The binder covered a patch on a Halorussus peroxiredoxin family protein where exposed leucines and a valine lie beside a positively charged rim of arginines and lysines.

Target: MLRLIKGGSGPREEVEAGLVHEFDRERRDLGVSELDFELPNAGAGPDPLRLSDLAADPDTVGRRRTASKTPPDDNAAVVLLFHRDYRCRNCRQQVQEVADRYGEFRERDAAVVSVLPESREKAEKWQKKTHSPFPVVADADKSVAEQYGQPTRLGKLGGLHDLVGRLPETAILDGRGGDLRLFAVHRGDKPADRPSVDDVLAMVDRMLADGE

Starting minibinder, 94 residues: SLEGMTEEEKEDYEEFIEMLVHIILEFDRQIKAYIAAAGSEAELEEAERLIREFVDVVREQFSDYPEWTKESIRIAAELKPDSPIIQLLEREFL

Folding the sequences together gives this model.
Amino acid sequence: MLRLIKGGSGPREEVEAGLVHEFDRERRDLGVSELDFELPNAGAGPDPLRLSDLAADPDTVGRRRTASKTPPDDNAAVVLLFHRDYRCRNCRQQVQEVADRYGEFRERDAAVVSVLPESREKAEKWQKKTHSPFPVVADADKSVAEQYGQPTRLGKLGGLHDLVGRLPETAILDGRGGDLRLFAVHRGDKPADRPSVDDVLAMVDRMLADGE
Amino acid sequence: SLEGMTEEEKEDYEEFIEMLVHIILEFDRQIKAYIAAAGSEAELEEAERLIREFVDVVREQFSDYPEWTKESIRIAAELKPDSPIIQLLEREFL
């Protein structure tokens, strides 16, 4: 169930409504048992990668190191990018945009993870092309994609969606306090239908402000 | 043409072709079965939507590989020359 925040009329109200339209907030009591996974990792961090370990340990994926900042105790947010397939141009473009601005994620103690519905070998080829600074996990049997409800096209035609037709998804998880909770999700209805980096960062900021 | 490709590029090309030909033939099989089982105009309209969606999927997901996509369609058309679905793909991409 999604809770919407509404204020009075004007530019501030429309900005908040726009953010809500880009993301669905999940209010289900979903915890580590429903959200955790362990997958082969072709990117930054350990191989295999367990999601709950990533949330609990900021050093797992090479935390940002600045002399002026106190190290965090955990990754406060985890952003999952569910990609369509190995050959997805929109996915590689999104990864490039996130990678170029990854410092802004790390300033918020937000880690990003790419989830690719491909074999480990294809995830390795993907990483050689993208050079992403964050994990790239191989979801070869698509079980994690199904766990997070990644949308597909052609779903009425048997298993064709397993071959072609996956659509993008961006999930934002709250990792604070050693827990793992699904905060918000964007499910695209077209290959290009994905939140911008600004949209994702704004939603992470909203999550952080929505403390206990 | 495979001329001038590394061995890795040739393997990637062959994998792509096998994949997309399989996808096209599987769609052809499944959409024909869907149409044959349709009991209403609403189901036939849905079949038309699914066909257009498939064309869009092929165009959008393989847009970086236009020549490999064309070759895959040519191969599928040789395998099933009388398929209206594959003939549509020929018109859209060739």
């Amino acid at each position: 169930m999604l809770r919407l925040i509404k204020g009075g009329s004007g530019p501030r109200e429309e900005v908040e409504a726009g953010l809500v339209h880009e993301f669905d907030r999940e209010r289900r009591d979903l915890g580590v048992s429903e959200l955790d996974f362990e997958l082969p990792n072709a990117g930054a961090g350990p191989d295999p990668l367990r999601l709950s370990d990533l949330a609990a340990d900021p050093d797992t994926v090479g935390r940002r190191r600045t002399a002026s900042k106190t190290p965090p105790d955990d990754n406060a947010a985890v952003v999952l990018l569910f990609h369509r397939d190995y050959r997805c141009r929109n996915c590689r473009q999104q990864v490039q945009e996130v990678a170029d601005r990854y410092g802004e994620f790390r300033e918020r103690d937000a880690a990003v993870v790419s989830v690719l519905p491909e074999s480990r070998e294809k995830a390795e080829k993907w990483q050689k092309k993208t050079h992403s600074p964050f994990p790239v996990v191989a979801d070869a049997d698509k079980s994690v994609a199904e766990q997070y409800g990644q949308p597909t096209r052609l779903g009425k035609l048997g298993g064709l969606h397993d071959l072609v037709g996956r659509l993008p998804e961006t999930a934002i998880l709250d990792g604070r306090g050693g827990d793992l909770r699904l905060f918000a999700v964007h499910r695209g209805d077209k290959p290009a239908d994905r939140p911008s980096v600004d949209d994702v960062l704004a939603m992470v900021d909203r999550m952080l402000a929505d403390g206990e | 043409s495979l001329e001038g490709m590394t061995e890795e590029e040739k393997e990637d090309y062959e994998e792509f072709i096998e994949m997309l030909v399989h996808i096209i033939l599987e769609f052809d099989r499944q959409i024909k079965a869907y149409i044959a089982a349709a009991g209403s105009e609403a189901e036939l309209e849905e079949a038309e939507r699914l066909i257009r969606e498939f064309v869009d999927v092929v165009r959008e997901q393989f847009s970086d590989y236009p020549e490999w996509t064309k070759e895959s369609i040519r191969i599928a058309a040789e395998l099933k020359p009388d398929s209206p679905i594959i003939q549509l793909l020929e018109r859209e991409f060739l």

Every structure and binding effect here was computed, and none was measured in a lab.

In the starting model, I23 and F27 on the binder's first helix, with L50, F54 and V57 on its second, covered target L154, L157, L160, L163 and V164. Binder acids reached toward the rim. Below, residues numbered 84 or higher are the target's and the rest are the binder's. Each candidate was built on and compared with the template, meaning the best design so far.

The first candidate carried E15Q, F16M, I31L and D56E. E15 had formed salt bridges with target R87 and K122, F16 had rested on R87 and I31 on L157, and D56 had grazed R153. In this variant, the binder's predicted hold was weaker. None of the new side chains kept a steady contact, and D12 also lost its bridge to R87, so a loosened grip on that arginine probably contributed.

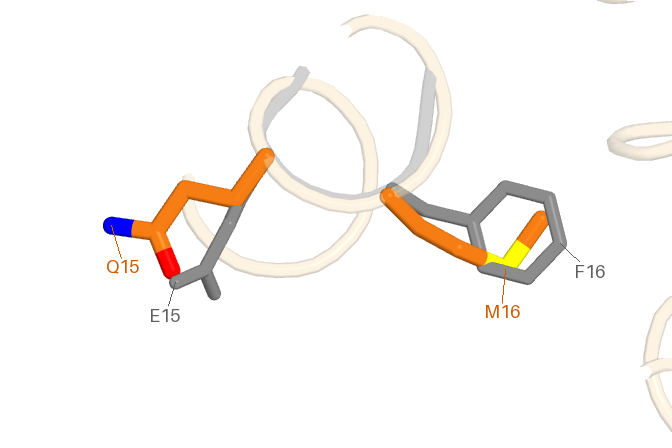
E15Q and F16M, with old side chains gray and new ones orange; target residues, blue in other close-ups, are too distant to appear. Only one of the repeated predictions is pictured each time, with dashes for its possible hydrogen bonds; the text follows the consensus of the predictions, so the two can differ.

Next, E15Q was combined with F54M, D56Y and V57Q on the second helix, where F54 had touched target L154 and V57 had touched R153, L154 and V164. The computed effect on binding was a large reduction. The binder could not be placed reliably, but a polar glutamine plausibly suited that greasy spot poorly.

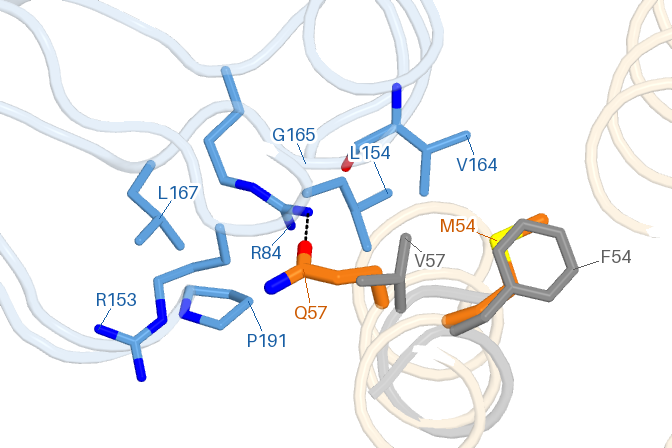
V57Q and F54M near target R153, L154 and V164.

E15L, F27V, F62V and D64E changed the same acid, two rings lying on target L157/L160 and V164 respectively, and a loop aspartate paired with R89. The modeled complex suggested looser binding. The binder shifted: E64 hydrogen-bonded to R89 without a salt bridge, L15 and V27 only brushed the target, and V62 lost contact. The valines may have been too short to replace rings.

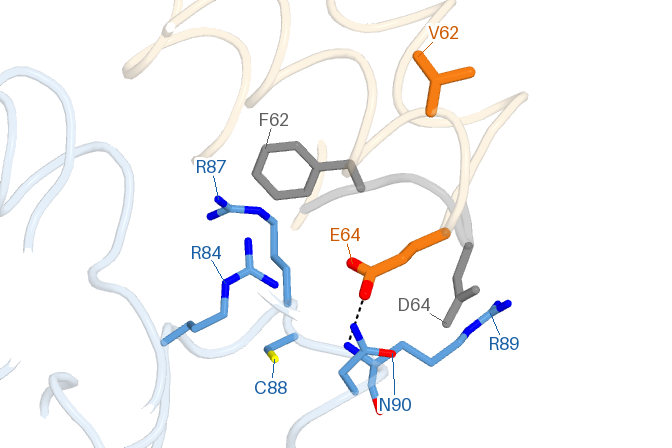
D64E and F62V near target R84, R87 and R89.

Then came E14R, H22K, Y34F and Q61R. E14 had no lasting contact, H22 had skimmed target L163, Y34 had lain on L157, and Q61 had met R84 and the G165 backbone. The set appeared beneficial to predicted binding and became the template. K22 settled against L163, E60 gained a bridge to R84, and R61 paired with D85 and bonded to the V164 backbone, despite the like charge of nearby R84. Any of these could have helped.

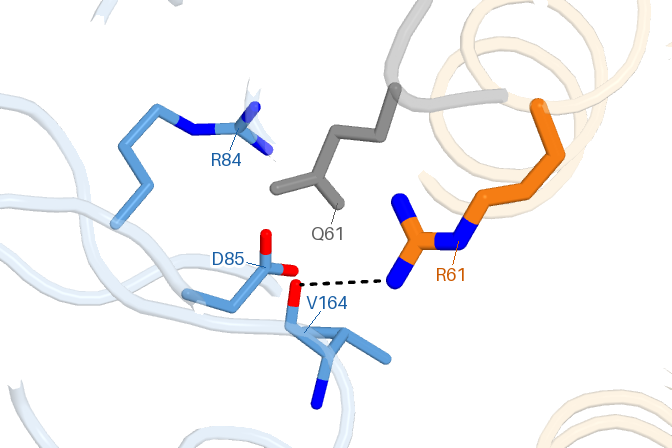
Q61R beside target R84, D85 and V164.

E8A, M19Y, E26Q and F54W followed. E8 and M19 had made little or no contact, while E26 had leaned on target L160 and F54 on L154. With these in the binder, predicted affinity fell sharply. No trustworthy complex emerged; tryptophan may have been too bulky for a site that fitted phenylalanine.

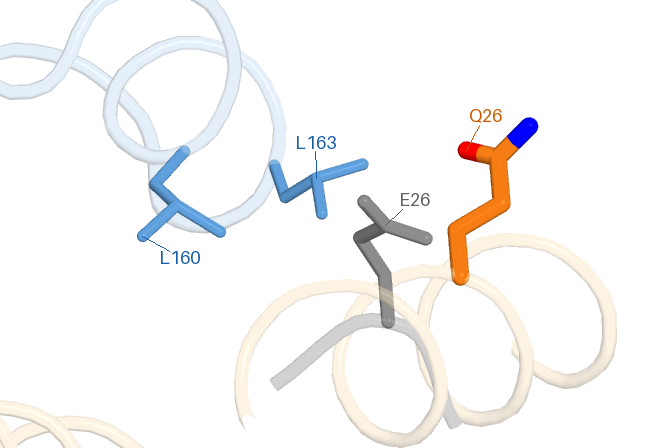
E26Q beside target L160 and L163.

Among E18R, R52A, V57I and F62H, only position 57 had a steady partner, target V164. In silico, affinity was on par with the template, which was kept. I57 reached R153 and L154 as well, without evident net benefit, and the other three still found no partner.

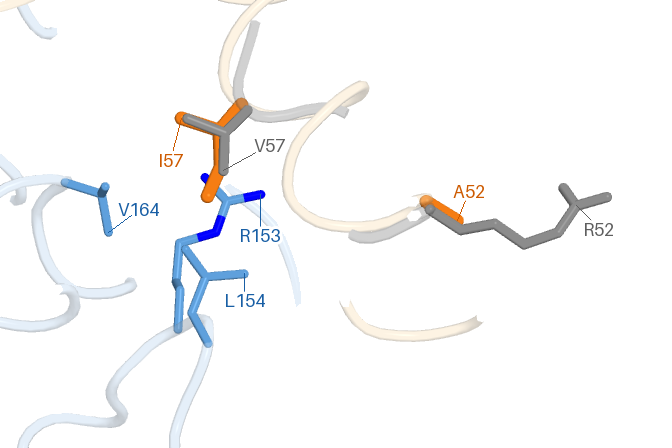
V57I and R52A, with target R153, L154 and V164.

D12A, E15K, D56P and E60A replaced four acids. D12 and E15 had bridged to target R87 and E60 to R84 and R153, while D56 had just reached R153. The variant's predicted hold was far weaker, with no dependable binding arrangement. Likely causes included lost charge pairing, a lysine facing the positive rim, and a proline interrupting the second helix's backbone hydrogen bonds.

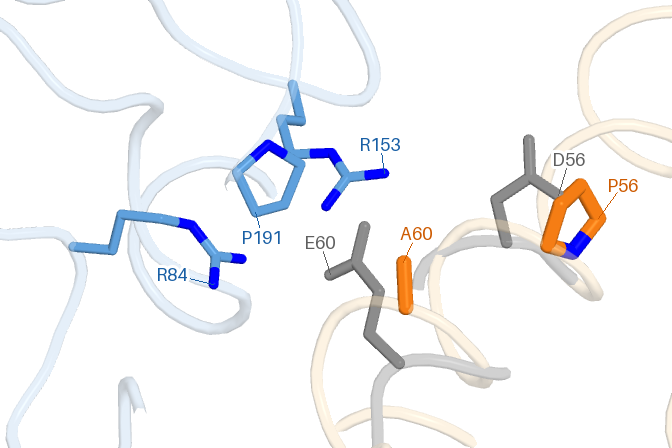
E60A and D56P, overlaid on the template's pose, with target R84, R153 and P191.

Another candidate combined D12Y, E15Q, Q30E and R61K, altering both acids at target R87, a glutamine on L157 and the G158 backbone, and the partner of D85. Judged against the template, the computed effect was a steep reduction in binding. Y12 lay against R87 and E30 against L157 and G158, but Q15 and K61 held nothing steadily. Packing apparently could not make up for the missing salt bridges.

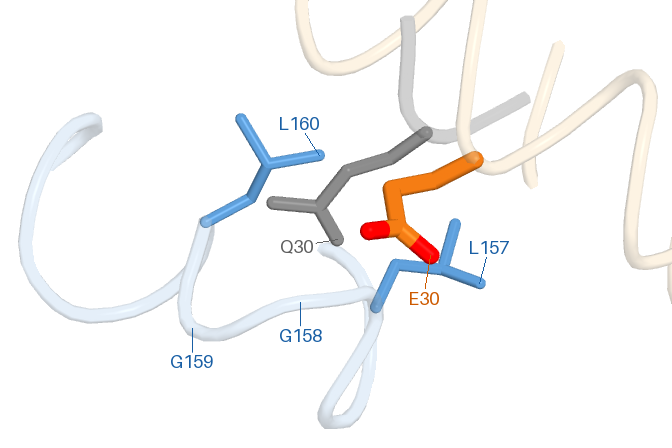
Q30E beside target L157, G158, G159 and L160.

Q30L, L50F, E53A and E60N all faced the target's R153 to G158 loop, where L50 had touched both leucines, Q30 and E53 had bonded to backbone, and E60 had paired with R153. Modeling suggested much looser binding and gave no credible placement. Lost polar anchors or crowding by F50 could have been responsible.

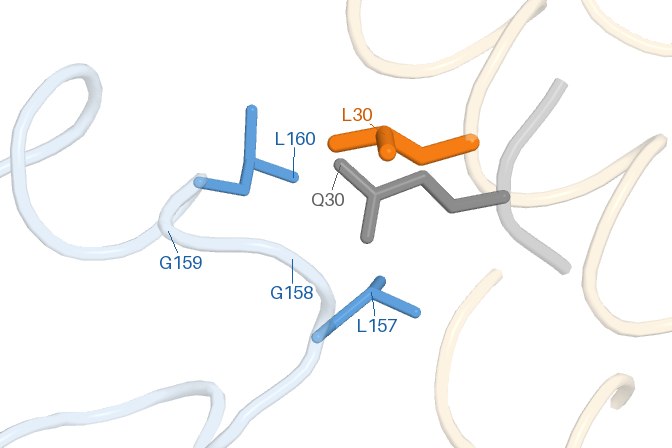
Q30L beside target L157, G158, G159 and L160.

E15D, V57I, R61Q and F62Y came next. E15 had bridged to target R87, V57 had touched V164, R61 had sat between D85 and R84, and F62 had no stable partner. The mutations appeared beneficial to modeled binding, making this the template. D15 bridged to both R87 and K122, I57 spanned R153, L154 and V164, and Q61 hydrogen-bonded to R153 and the V164 backbone. M19 joined in on R87, while Y62 stayed free. Since V57I had also been in a neutral set, the shorter acid or relief of repulsion near R84 seemed likelier contributors, though neither was isolated.

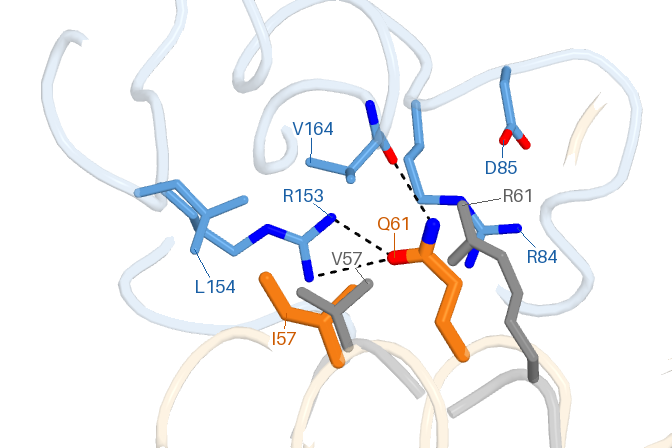
R61Q and V57I among target R84, D85, R153, L154 and V164.

M19I, Q30D, L50Q and E53F changed residues that had touched target R87, L157, both loop leucines, and L154, respectively. When these went in, expected affinity dropped a long way. I19 stayed on R87 and Q50 on L157, but the binder moved, D30 and F53 made only glancing contact, and D12 let go of R87. Added polarity against the leucines and loss of E53's backbone bond were plausible causes.

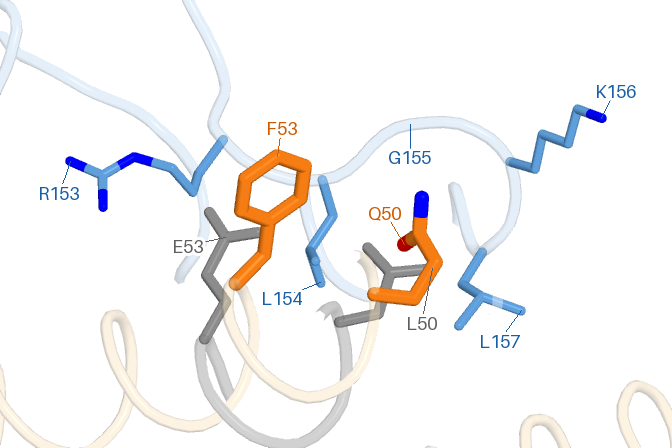
E53F and L50Q along target R153 to L157.

Y13K, D15E, K22H and E41K involved two positions without steady contacts (13 and 41), the aspartate bridging target R87 and K122, and a lysine grazing L163. In silico, affinity declined relative to the template. H22 nestled against L163, but E15 paired with K125 instead, and I23 lost V164. Glutamate had reached R87 in earlier designs, so its extra length was probably only part of the explanation.

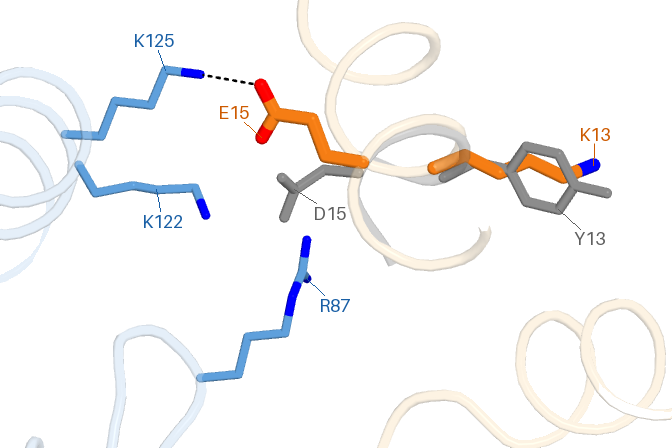
D15E and Y13K, with target R87, K122 and K125.

D12Q, D15S, F27L and L50I swapped the two acids at target R87 and two residues covering L154, L157 and L160. Here the binder's modeled hold was much weaker. S15 hydrogen-bonded to R87 and I50 touched L154 and L160, but Q12 disengaged and L27 scarcely reached the target. Both charge pairing and hydrophobic coverage seemed to suffer.

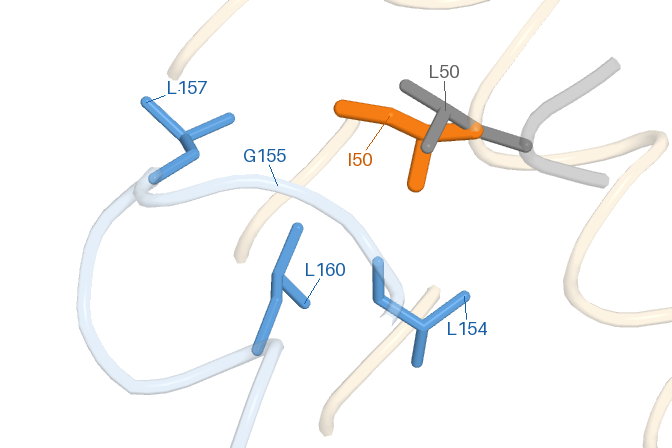
L50I near target L154, G155, L157 and L160.

With F16K, I23G, E26D and L50F, the old residues had rested on target R87, L163/V164, L160/L163 and L154/L157, respectively. The predicted effect was a large reduction in binding. There was no reliable complex to inspect, but lysine could have repelled R87, and glycine both removes packing and tends to destabilize helices.

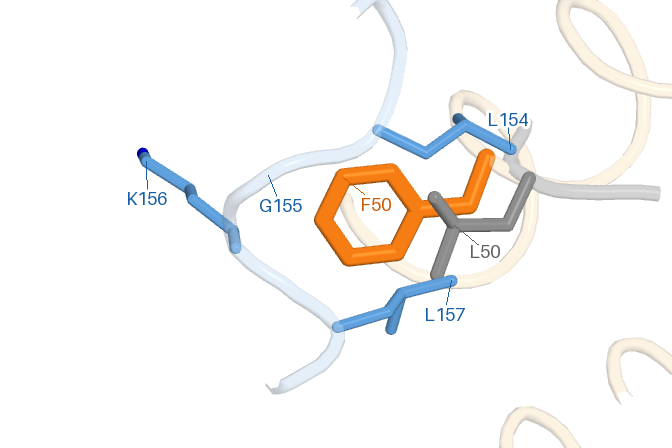
L50F beside target L154 to L157.

D12K, D15N, F34L and F54R replaced the acids at target R87 and the rings on L157 and L154. Modeling suggested far looser binding, without a convincing docked structure. Positive charges facing an arginine and a leucine were probably poor matches.

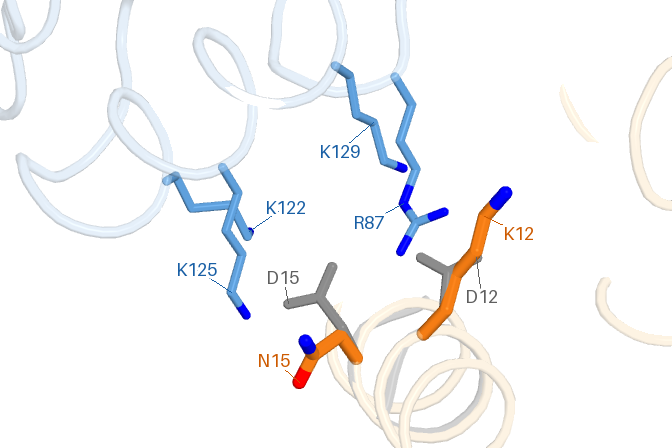
D12K and D15N, overlaid on the template's pose, with target R87, K122, K125 and K129.

The best design overall was the tenth candidate, predicted to bind far better than the start. It carried E14R, E15D, H22K, Y34F, V57I and F62Y, with position 61 back at glutamine.

Final sequence: SLEGMTEEEKEDYRDFIEMLVKIILEFDRQIKAFIAAAGSEAELEEAERLIREFVDIVREQYSDYPEWTKESIRIAAELKPDSPIIQLLEREFL

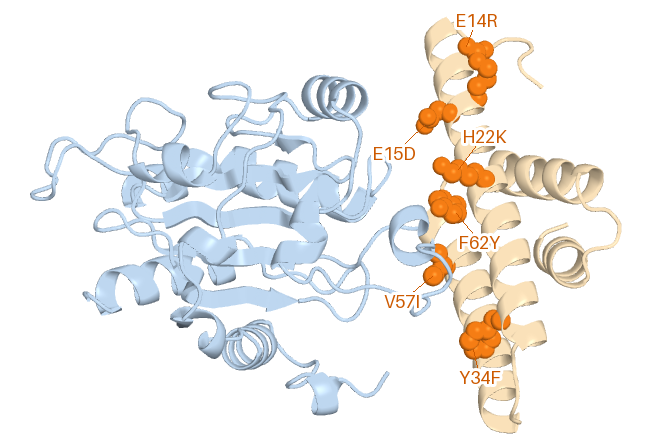
The final complex, with the target pale blue, the binder pale orange and side chains changed from the start as orange spheres.

Because mutations came in groups, preferences at single positions remain inferences. The predictions favor a hydrophobic center of I23, F27, L50, F54 and isoleucine or valine at 57 over the target's leucines and V164, flanked by E26, Q30 and an aromatic ring at 34. At the rim they favor acids at 12, 15 and 64 for target R87, K122 and R89, with F16 and M19 supporting R87, and E53 and Q61 hydrogen-bonding to target backbone. They disfavor neutralizing or reversing the acids facing R87, making the central side chains smaller, bulkier or polar beyond those choices, and putting glycine or proline into the contact helices.